# Mutating an antibody Fv against a Haemonchus placei ShKT protein

The target was a ShKT domain-containing protein from Haemonchus placei.

Target sequence: MYGIINKQPFSSATPCEDDPNTNCAKLKSKCSDHRYDDLLNNHCRKTCGRCDTLSTISACFDASNQCKEWNTNGFCNSTFYDEPFKKQYCAKTCSLC

Starting Fv, numbered sequentially along each chain: VH: QVQLKQSDAELVKPGASVKISCKASGYTSTNPVMHWVKQKPEQGLDWIGYIDLDDLTTKYNEKFKDKVTLTADKSSSTASMHLNSLTSEDSAVYFCKRWHNDTLYWGQGTTLTVSS VL: DILMTQSHKFMSTSVGDRVSITCKASQDILTFLAWYQQKPGRSPKVLIYSATNRQTGVPDRFTGSGSGTDFTLTISNVQSEDLTDYFCQQGYSAPFTFGVGTKLELK

This is the structural model for those sequences.
Amino acid sequence: MYGIINKQPFSSATPCEDDPNTNCAKLKSKCSDHRYDDLLNNHCRKTCGRCDTLSTISACFDASNQCKEWNTNGFCNSTFYDEPFKKQYCAKTCSLC
Amino acid sequence: QVQLKQSDAELVKPGASVKISCKASGYTSTNPVMHWVKQKPEQGLDWIGYIDLDDLTTKYNEKFKDKVTLTADKSSSTASMHLNSLTSEDSAVYFCKRWHNDTLYWGQGTTLTVSS
Amino acid sequence: DILMTQSHKFMSTSVGDRVSITCKASQDILTFLAWYQQKPGRSPKVLIYSATNRQTGVPDRFTGSGSGTDFTLTISNVQSEDLTDYFCQQGYSAPFTFGVGTKLELK
């Protein structure tokens, strides 16, 4: 049970702006293509109306420095820990980003 | 099906070195880490360390870092534990263990006897 | 190092009883706790992982509970084959330490 880790992250803190290094005007035709969701959610948020979504670019890291050690005991493949929990703590170690 | 087969029991003299091996066979494991555990007669279990068979990184329990060296051969899915400068305190059963999905597999154990 | 304490090295019980074996961690280990059964001359066998998950093939009379620092393995309707050794191990932080074990024996 995960009762002691009930602090929830805030929703998106990413600005409602396009990444100046991404040609979002050229990608506008892809705004409805789900294969581009990660790119657009992170880099073309204003152009594609993605400002209500969470950015994943800064979340591709482990929030705990123990993720590798947890995974040496089966953390990432355990059926006990659900995917949101694994992503919250060990997104990089479990390849969830 | 995953299976961990360890090398045969060893009887050795003090001061010698020994290599204990553990070969994984069956389906490819989703977790490349092989753990090693020591159990002395009538005593508990001590975690020795692990080796990652994909990138060969290791982690050691500090109490074994000067006694034990872990190696692996990725192509044969074999991990080896090298014990140096053996004394009677090293007499024990040694296990390898490896996680695959939600199942933990243990080797059959290798008995090491260090006899003066 | 995280110390894992099994307060009873020996416990007496009878076939058909309910028995609870405890394990206490010296710090919060969330649910990174496994329970093993070991019969003489055999390798340990995992019963419970992640504190509460029963390993496939383990009888449902074995139940794990707890989180944080206090963990319990409960055996309902004890069978004669259950009269052996039980160990906990934390998987939270290396070194991945074990409890000293609890031997369950006939009253």

All structures and effects on binding described here are computational predictions, not measurements.

## 1. VL G91L

VL G91, in CDR-L3, hydrogen-bonded through its backbone to target N73. Replacing it with leucine improved predicted binding, and the variant became the working design. The new side chain packed against N73, which also gained hydrogen bonds from VH H35 and VH W99. Leucine probably filled space left open by glycine and helped seat N73 between the two chains.

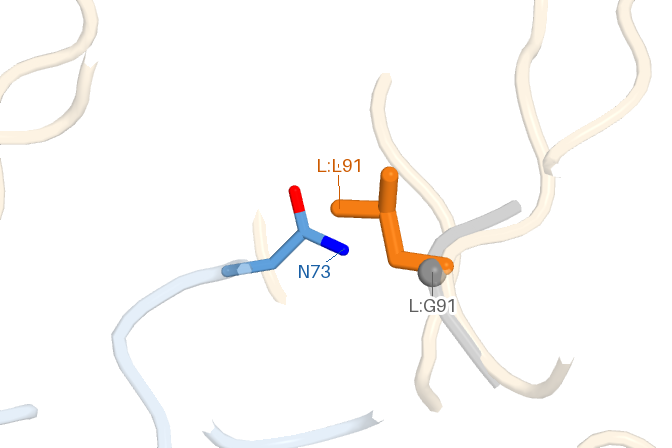
VL G91L beside target N73, with the old side chain in gray, the new one in orange and target residues in blue. Only one of the repeated predictions is pictured each time, with dashes for its possible hydrogen bonds; the text follows the consensus of the predictions, so the two can differ.

## 2. VH Y50H/VL F32W

VH Y50 in CDR-H2 lay against target T72, and VL F32 in CDR-L1 contacted target W70, F75 and Y81. Predicted binding was greatly reduced, and the pair was discarded. No reliable complex was modelled. Histidine may have covered T72 less well, or tryptophan may have crowded the aromatic cluster, but their effects could not be separated.

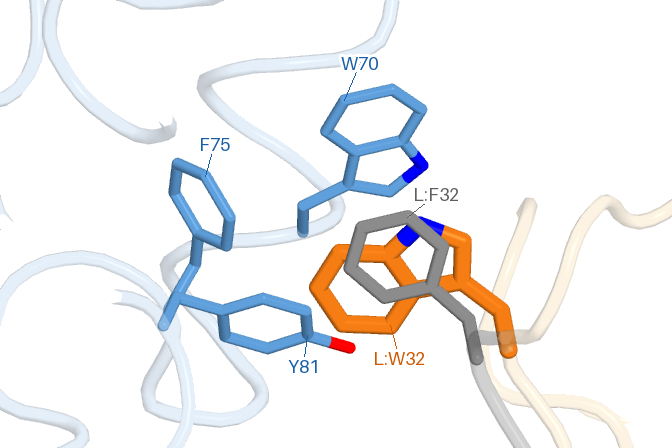
VL F32W with target W70, F75 and Y81.

## 3. VL L91H

The leucine at VL 91, which rested on target N73, was changed to histidine. This reduced predicted binding, so leucine stayed. Histidine still touched N73, but the hydrogen bonds from VH H35 and VH W99 to that residue disappeared. A flat, polar ring seemed less able than leucine to hold N73 in position.

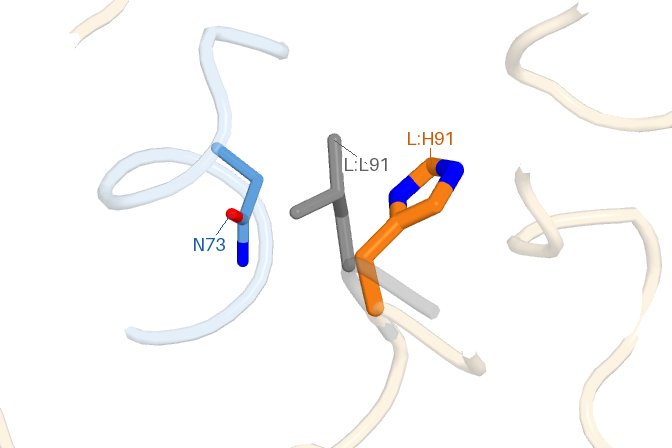
VL L91H next to target N73.

## 4. VH N31Y/VL Y92R

VH N31 in CDR-H1 hydrogen-bonded to the backbone of target N71. VL Y92 in CDR-L3 packed against target Q66 and W70, with a backbone hydrogen bond to W70. Together the mutations reduced predicted binding, and neither was kept.

The binder shifted on the target. VH Y31 lay against N71 and N77, while VL R92 hydrogen-bonded to Q66 and retained the W70 contacts. VH W99 and VL Y49 made new contacts, but target N73 lost its VL L91 packing and VH W99 hydrogen bond. The shift may have outweighed the gains, though which mutation caused it was unclear.

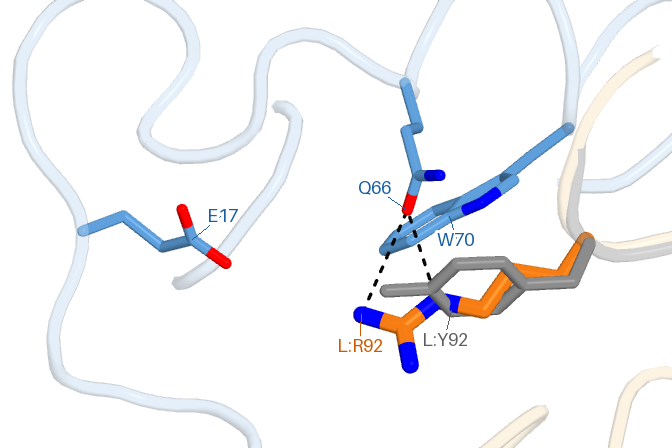
VL Y92R with target E17, Q66 and W70, with the old binder superimposed on the new pose.

## 5. VL A94T/F96Y

Both CDR-L3 residues met target E69, VL A94 through a backbone hydrogen bond and VL F96 through packing. Predicted binding improved, and both mutations entered the working design.

VL T94 kept the backbone bond and added packing and a further hydrogen bond to E69. VL Y96 still lay against E69 and now hydrogen-bonded to its backbone and to target T72. The added hydroxyl groups plausibly suited this polar stretch of helix, although neither was tested alone. The gain came despite losing the salt bridge from VH K59 to E69 and the bond from VH N31 to the target N71 backbone.

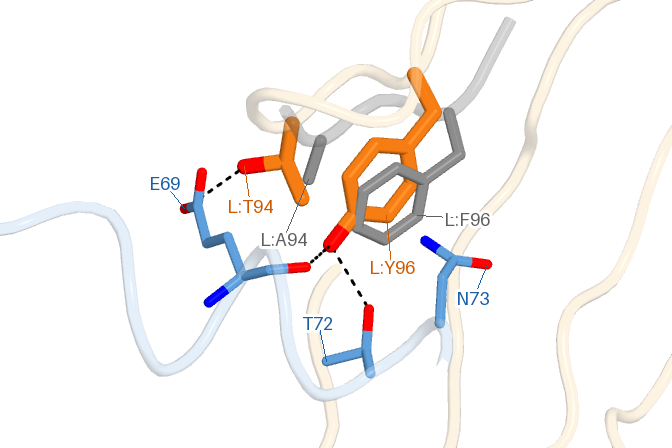
VL A94T/F96Y with target E69, T72 and N73.

## 6. VH K97T/VL L91Y

VH K97, at the base of CDR-H3, only grazed target N73, whereas VL L91 packed against it. The variant showed sharply reduced predicted binding and was set aside. Its placement on the target was too uncertain to assign contacts. Tyrosine may have been too bulky beside N73, but removing the lysine could also have disturbed the CDR-H3 loop.

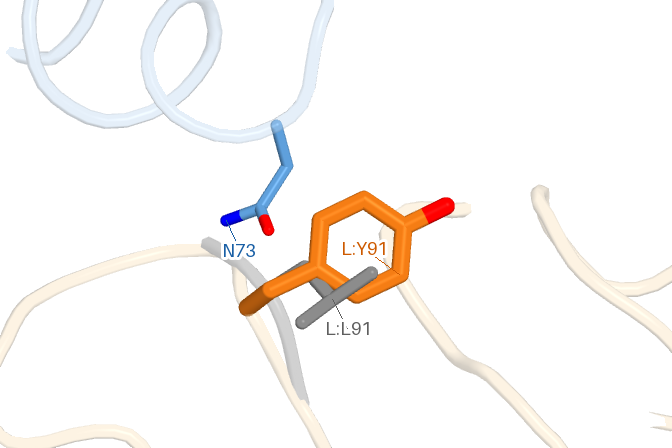
VL L91Y near target N73, with the variant superimposed on the earlier design's pose.

## 7. VH N31G

In the working design, VH N31 now hydrogen-bonded to the backbone of target T72. With glycine there, predicted binding was essentially unchanged, and asparagine was retained.

Glycine made no consistent contact. VH K97 gained a hydrogen bond to target N73, and VH W99 exchanged its own bond to N73 for packing on target G74 and N77. The backbone bond from VH T30 to N77 was also lost. These changes apparently balanced, suggesting that the asparagine was dispensable.

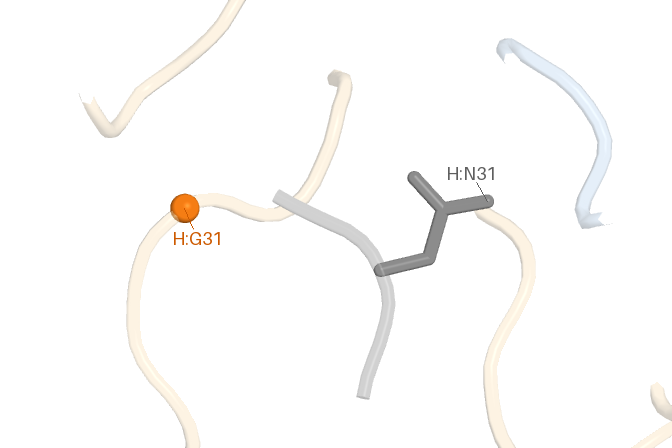
VH N31G, with no target residue close enough to be drawn.

## 8. VH Y50R

Arginine replaced the VH Y50 ring that lay against target T72. Predicted binding was strongly reduced, and tyrosine remained in place.

Arginine formed a salt bridge with target E69 but no longer packed on T72. Contacts appeared at target F80 and F85, while others were lost, including VL L91 with N73 and VL T31 with Y81. The charge pair probably could not compensate for uncovering T72 and rearranging the interface.

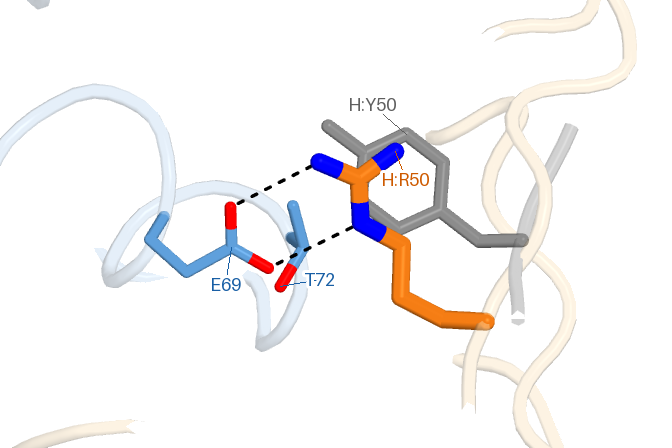
VH Y50R with target E69 and T72.

## 9. VH H35V/VL L91I

VH H35 in CDR-H1 packed against target T72 and hydrogen-bonded to its backbone and to N73, the residue touched by VL L91. A large reduction in predicted binding followed, and the variant was dropped. No dependable pose emerged. Valine lacks histidine's hydrogen-bonding groups, and isoleucine branches closer to the backbone than leucine, so either could have spoiled the fit around N73.

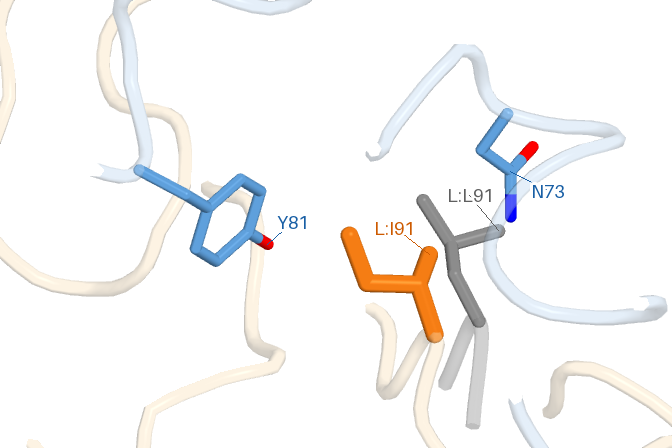
VL L91I with target N73 and Y81.

## 10. VH D102I

VH D102 in CDR-H3 contacted target loop residues S78 and T79, hydrogen-bonding to both the backbone and side chain of T79. Isoleucine reduced predicted binding and was not adopted. It touched only S78, and the bond from VH T30 to target N77 was lost. This loop appeared to favor a polar partner, since a hydrocarbon side chain cannot replace the bonds to T79.

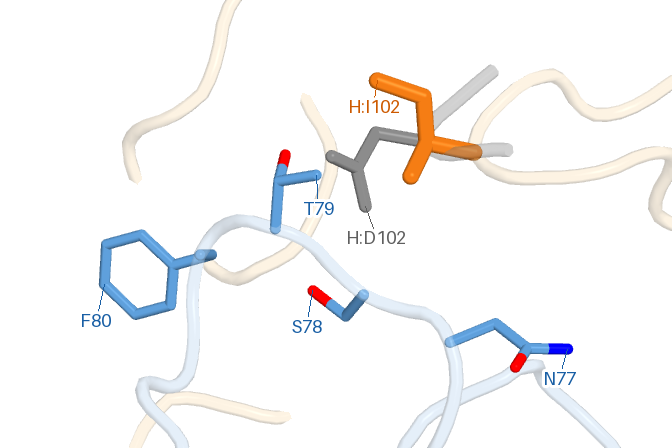
VH D102I with target N77, S78, T79 and F80.

## 11. VH Y50Q/K97H

This variant changed VH Y50, which covered target T72, and VH K97, which lay at the edge of contact with target N73. Predicted binding was much reduced, leaving the working design as it was. The complex could not be modelled with confidence. Loss of the ring over T72 would be consistent with Y50R, although a contribution from K97H could not be excluded.

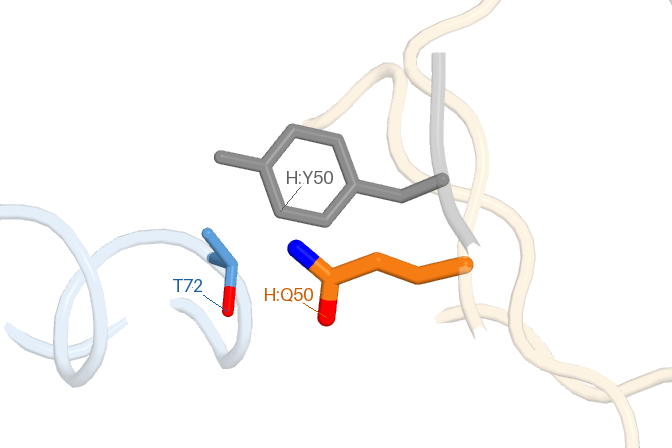
VH Y50Q beside target T72.

## 12. VH H35D

Aspartate was substituted for VH H35, the hydrogen-bonding partner of target T72 and N73. The mutation severely reduced predicted binding and was rejected. Aspartate only brushed N73 and lost T72 altogether. VL Y96 also stopped packing on target E69, and VH T30 lost its bond to target N77. The shorter side chain probably could not reach its partners, and its negative charge may have been costly within the interface.

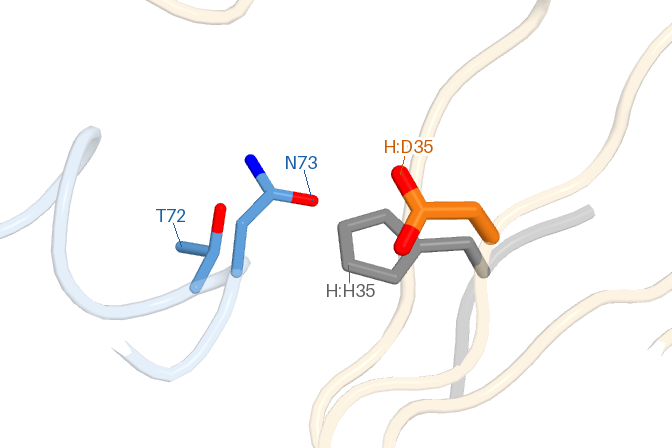
VH H35D with target T72 and N73.

## 13. VL L30V

VL L30 in CDR-L1 packed against target I5 and W70. Shortening it to valine markedly reduced predicted binding, so the change was not carried forward. Valine made no stable contact with the target. It was equally nonpolar in character but apparently too short to reach this hydrophobic patch.

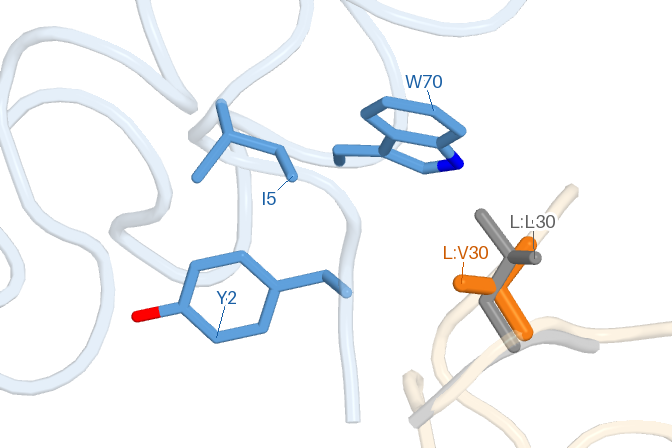
VL L30V with target Y2, I5 and W70.

## 14. VH V33Q

VH V33 in CDR-H1 sat against target T72, as did VH H35 and VH Y50. With glutamine in its place, predicted binding was greatly reduced, and valine was kept. No well-defined pose was obtained, so contacts could not explain the result. A longer, polar side chain may not have fitted the space around T72.

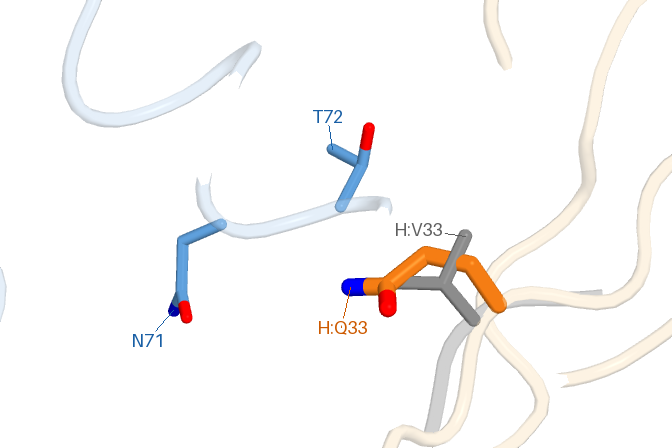
VH V33Q with target N71 and T72.

## 15. VL L30M/N53A

VL L30 contacted target I5 and W70, while VL N53 in CDR-L2 lay against target F80. The pair improved predicted binding and joined the working design.

VL M30 packed on W70 but not I5, and VL A53 still touched F80. With no new contacts, the reason for the gain was not evident. Flexible methionine may have fitted W70 better, or alanine may have offered F80 a less polar neighbor. Alongside L30V, the result suggested that reaching W70 mattered more than touching I5.

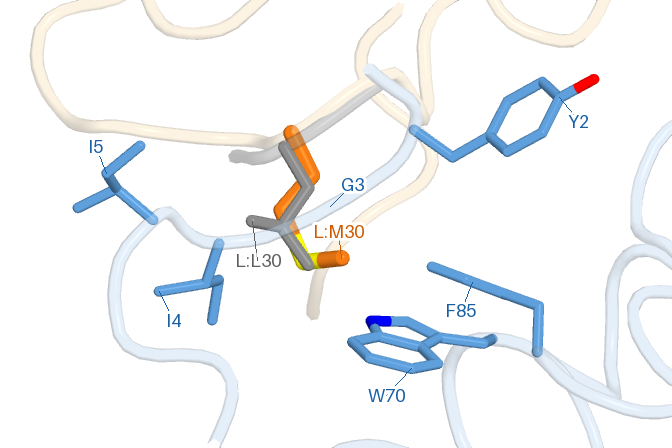
VL L30M with nearby target residues, including I5, W70 and F85.

## 16. VL L91F/Y92M

VL L91 rested on target N73, and the adjacent VL Y92 packed against target Q66 and W70. Predicted binding was substantially reduced, and both mutations were discarded. VL F91 still touched N73, and VL M92 kept the packing and backbone bond to W70 but lost Q66. Crowding by a ring at VL 91 would fit the histidine and tyrosine variants, but losing the ring at VL 92 may have mattered too.

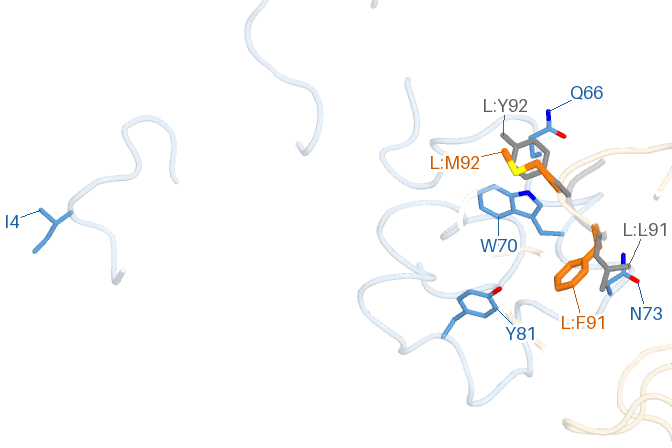
VL L91F/Y92M with target residues including Q66, W70, N73 and Y81.

## 17. VH H35Y

Tyrosine replaced VH H35, which packed on target T72 and hydrogen-bonded to its backbone and to N73. The result was reduced predicted binding, and histidine was retained. Tyrosine preserved those interactions and added a hydrogen bond to T72, while VH T30 lost its bond to target N77. That bond was also lost in N31G with no evident penalty, so the contacts did not readily explain the outcome. The larger ring may have strained the fit.

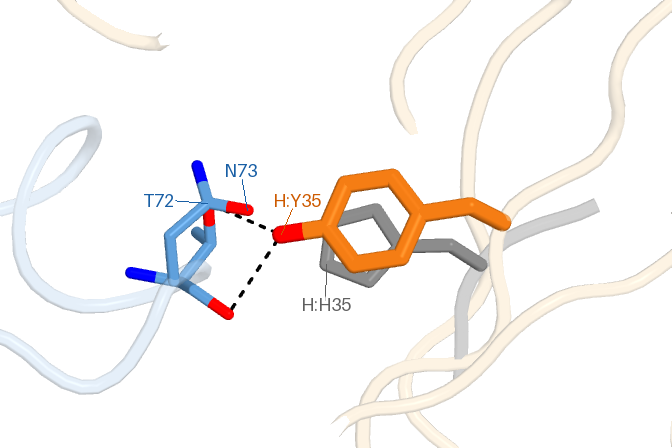
VH H35Y with target T72 and N73.

## The resulting design

The best design came from variant 15 and carried VL L30M/N53A/G91L/A94T/F96Y, with VH unaltered. Its interface was modelled with confidence, and its predicted binding was greatly improved over the starting Fv.

Final sequence: VH: QVQLKQSDAELVKPGASVKISCKASGYTSTNPVMHWVKQKPEQGLDWIGYIDLDDLTTKYNEKFKDKVTLTADKSSSTASMHLNSLTSEDSAVYFCKRWHNDTLYWGQGTTLTVSS VL: DILMTQSHKFMSTSVGDRVSITCKASQDIMTFLAWYQQKPGRSPKVLIYSATARQTGVPDRFTGSGSGTDFTLTISNVQSEDLTDYFCQQLYSTPYTFGVGTKLELK

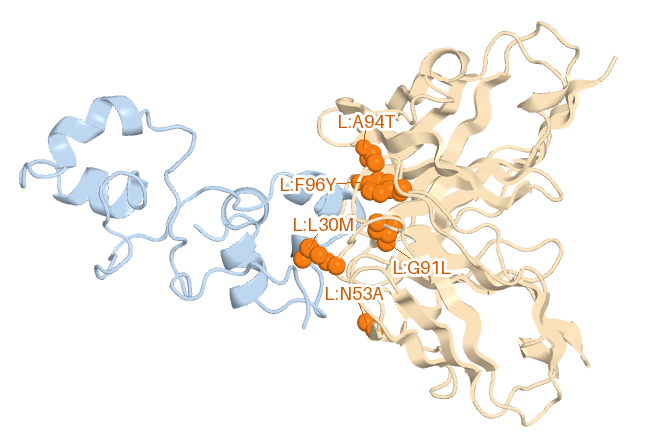
The whole final complex, with the target in pale blue, the binder in pale orange and side chains that differ from the start as orange spheres.

## What the predictions favored

The interface centered on the helical target residues E69, W70, T72 and N73. Around T72 and N73, the predictions favored a close fit: small, nonpolar valine at VH 33, hydrogen-bonding histidine at VH 35, the tyrosine ring at VH 50 and leucine at VL 91. VH W99 also lay against N73. At E69, they favored the hydroxyl-bearing pair VL T94 and Y96.

Target W70, F75, F80 and Y81 were met largely by nonpolar surface. This came from a side chain long enough to reach W70 at VL 30, the rings of VL F32 and Y92, and small residues at VL 50 and 53, although only VL 30 was mutated alone. The target's S78–T79 loop favored a hydrogen-bond acceptor such as VH D102, whereas VH 31 tolerated losing its side chain.

The predictions argued against shortening VL 30, placing glutamine at VH 33, replacing VH H35, making VH 102 nonpolar, or trading the VH Y50 ring for a salt bridge. Rings at VL 91 also fared poorly, though only histidine was tested by itself. An added hydrogen bond or charge pair did not on its own ensure better predicted binding.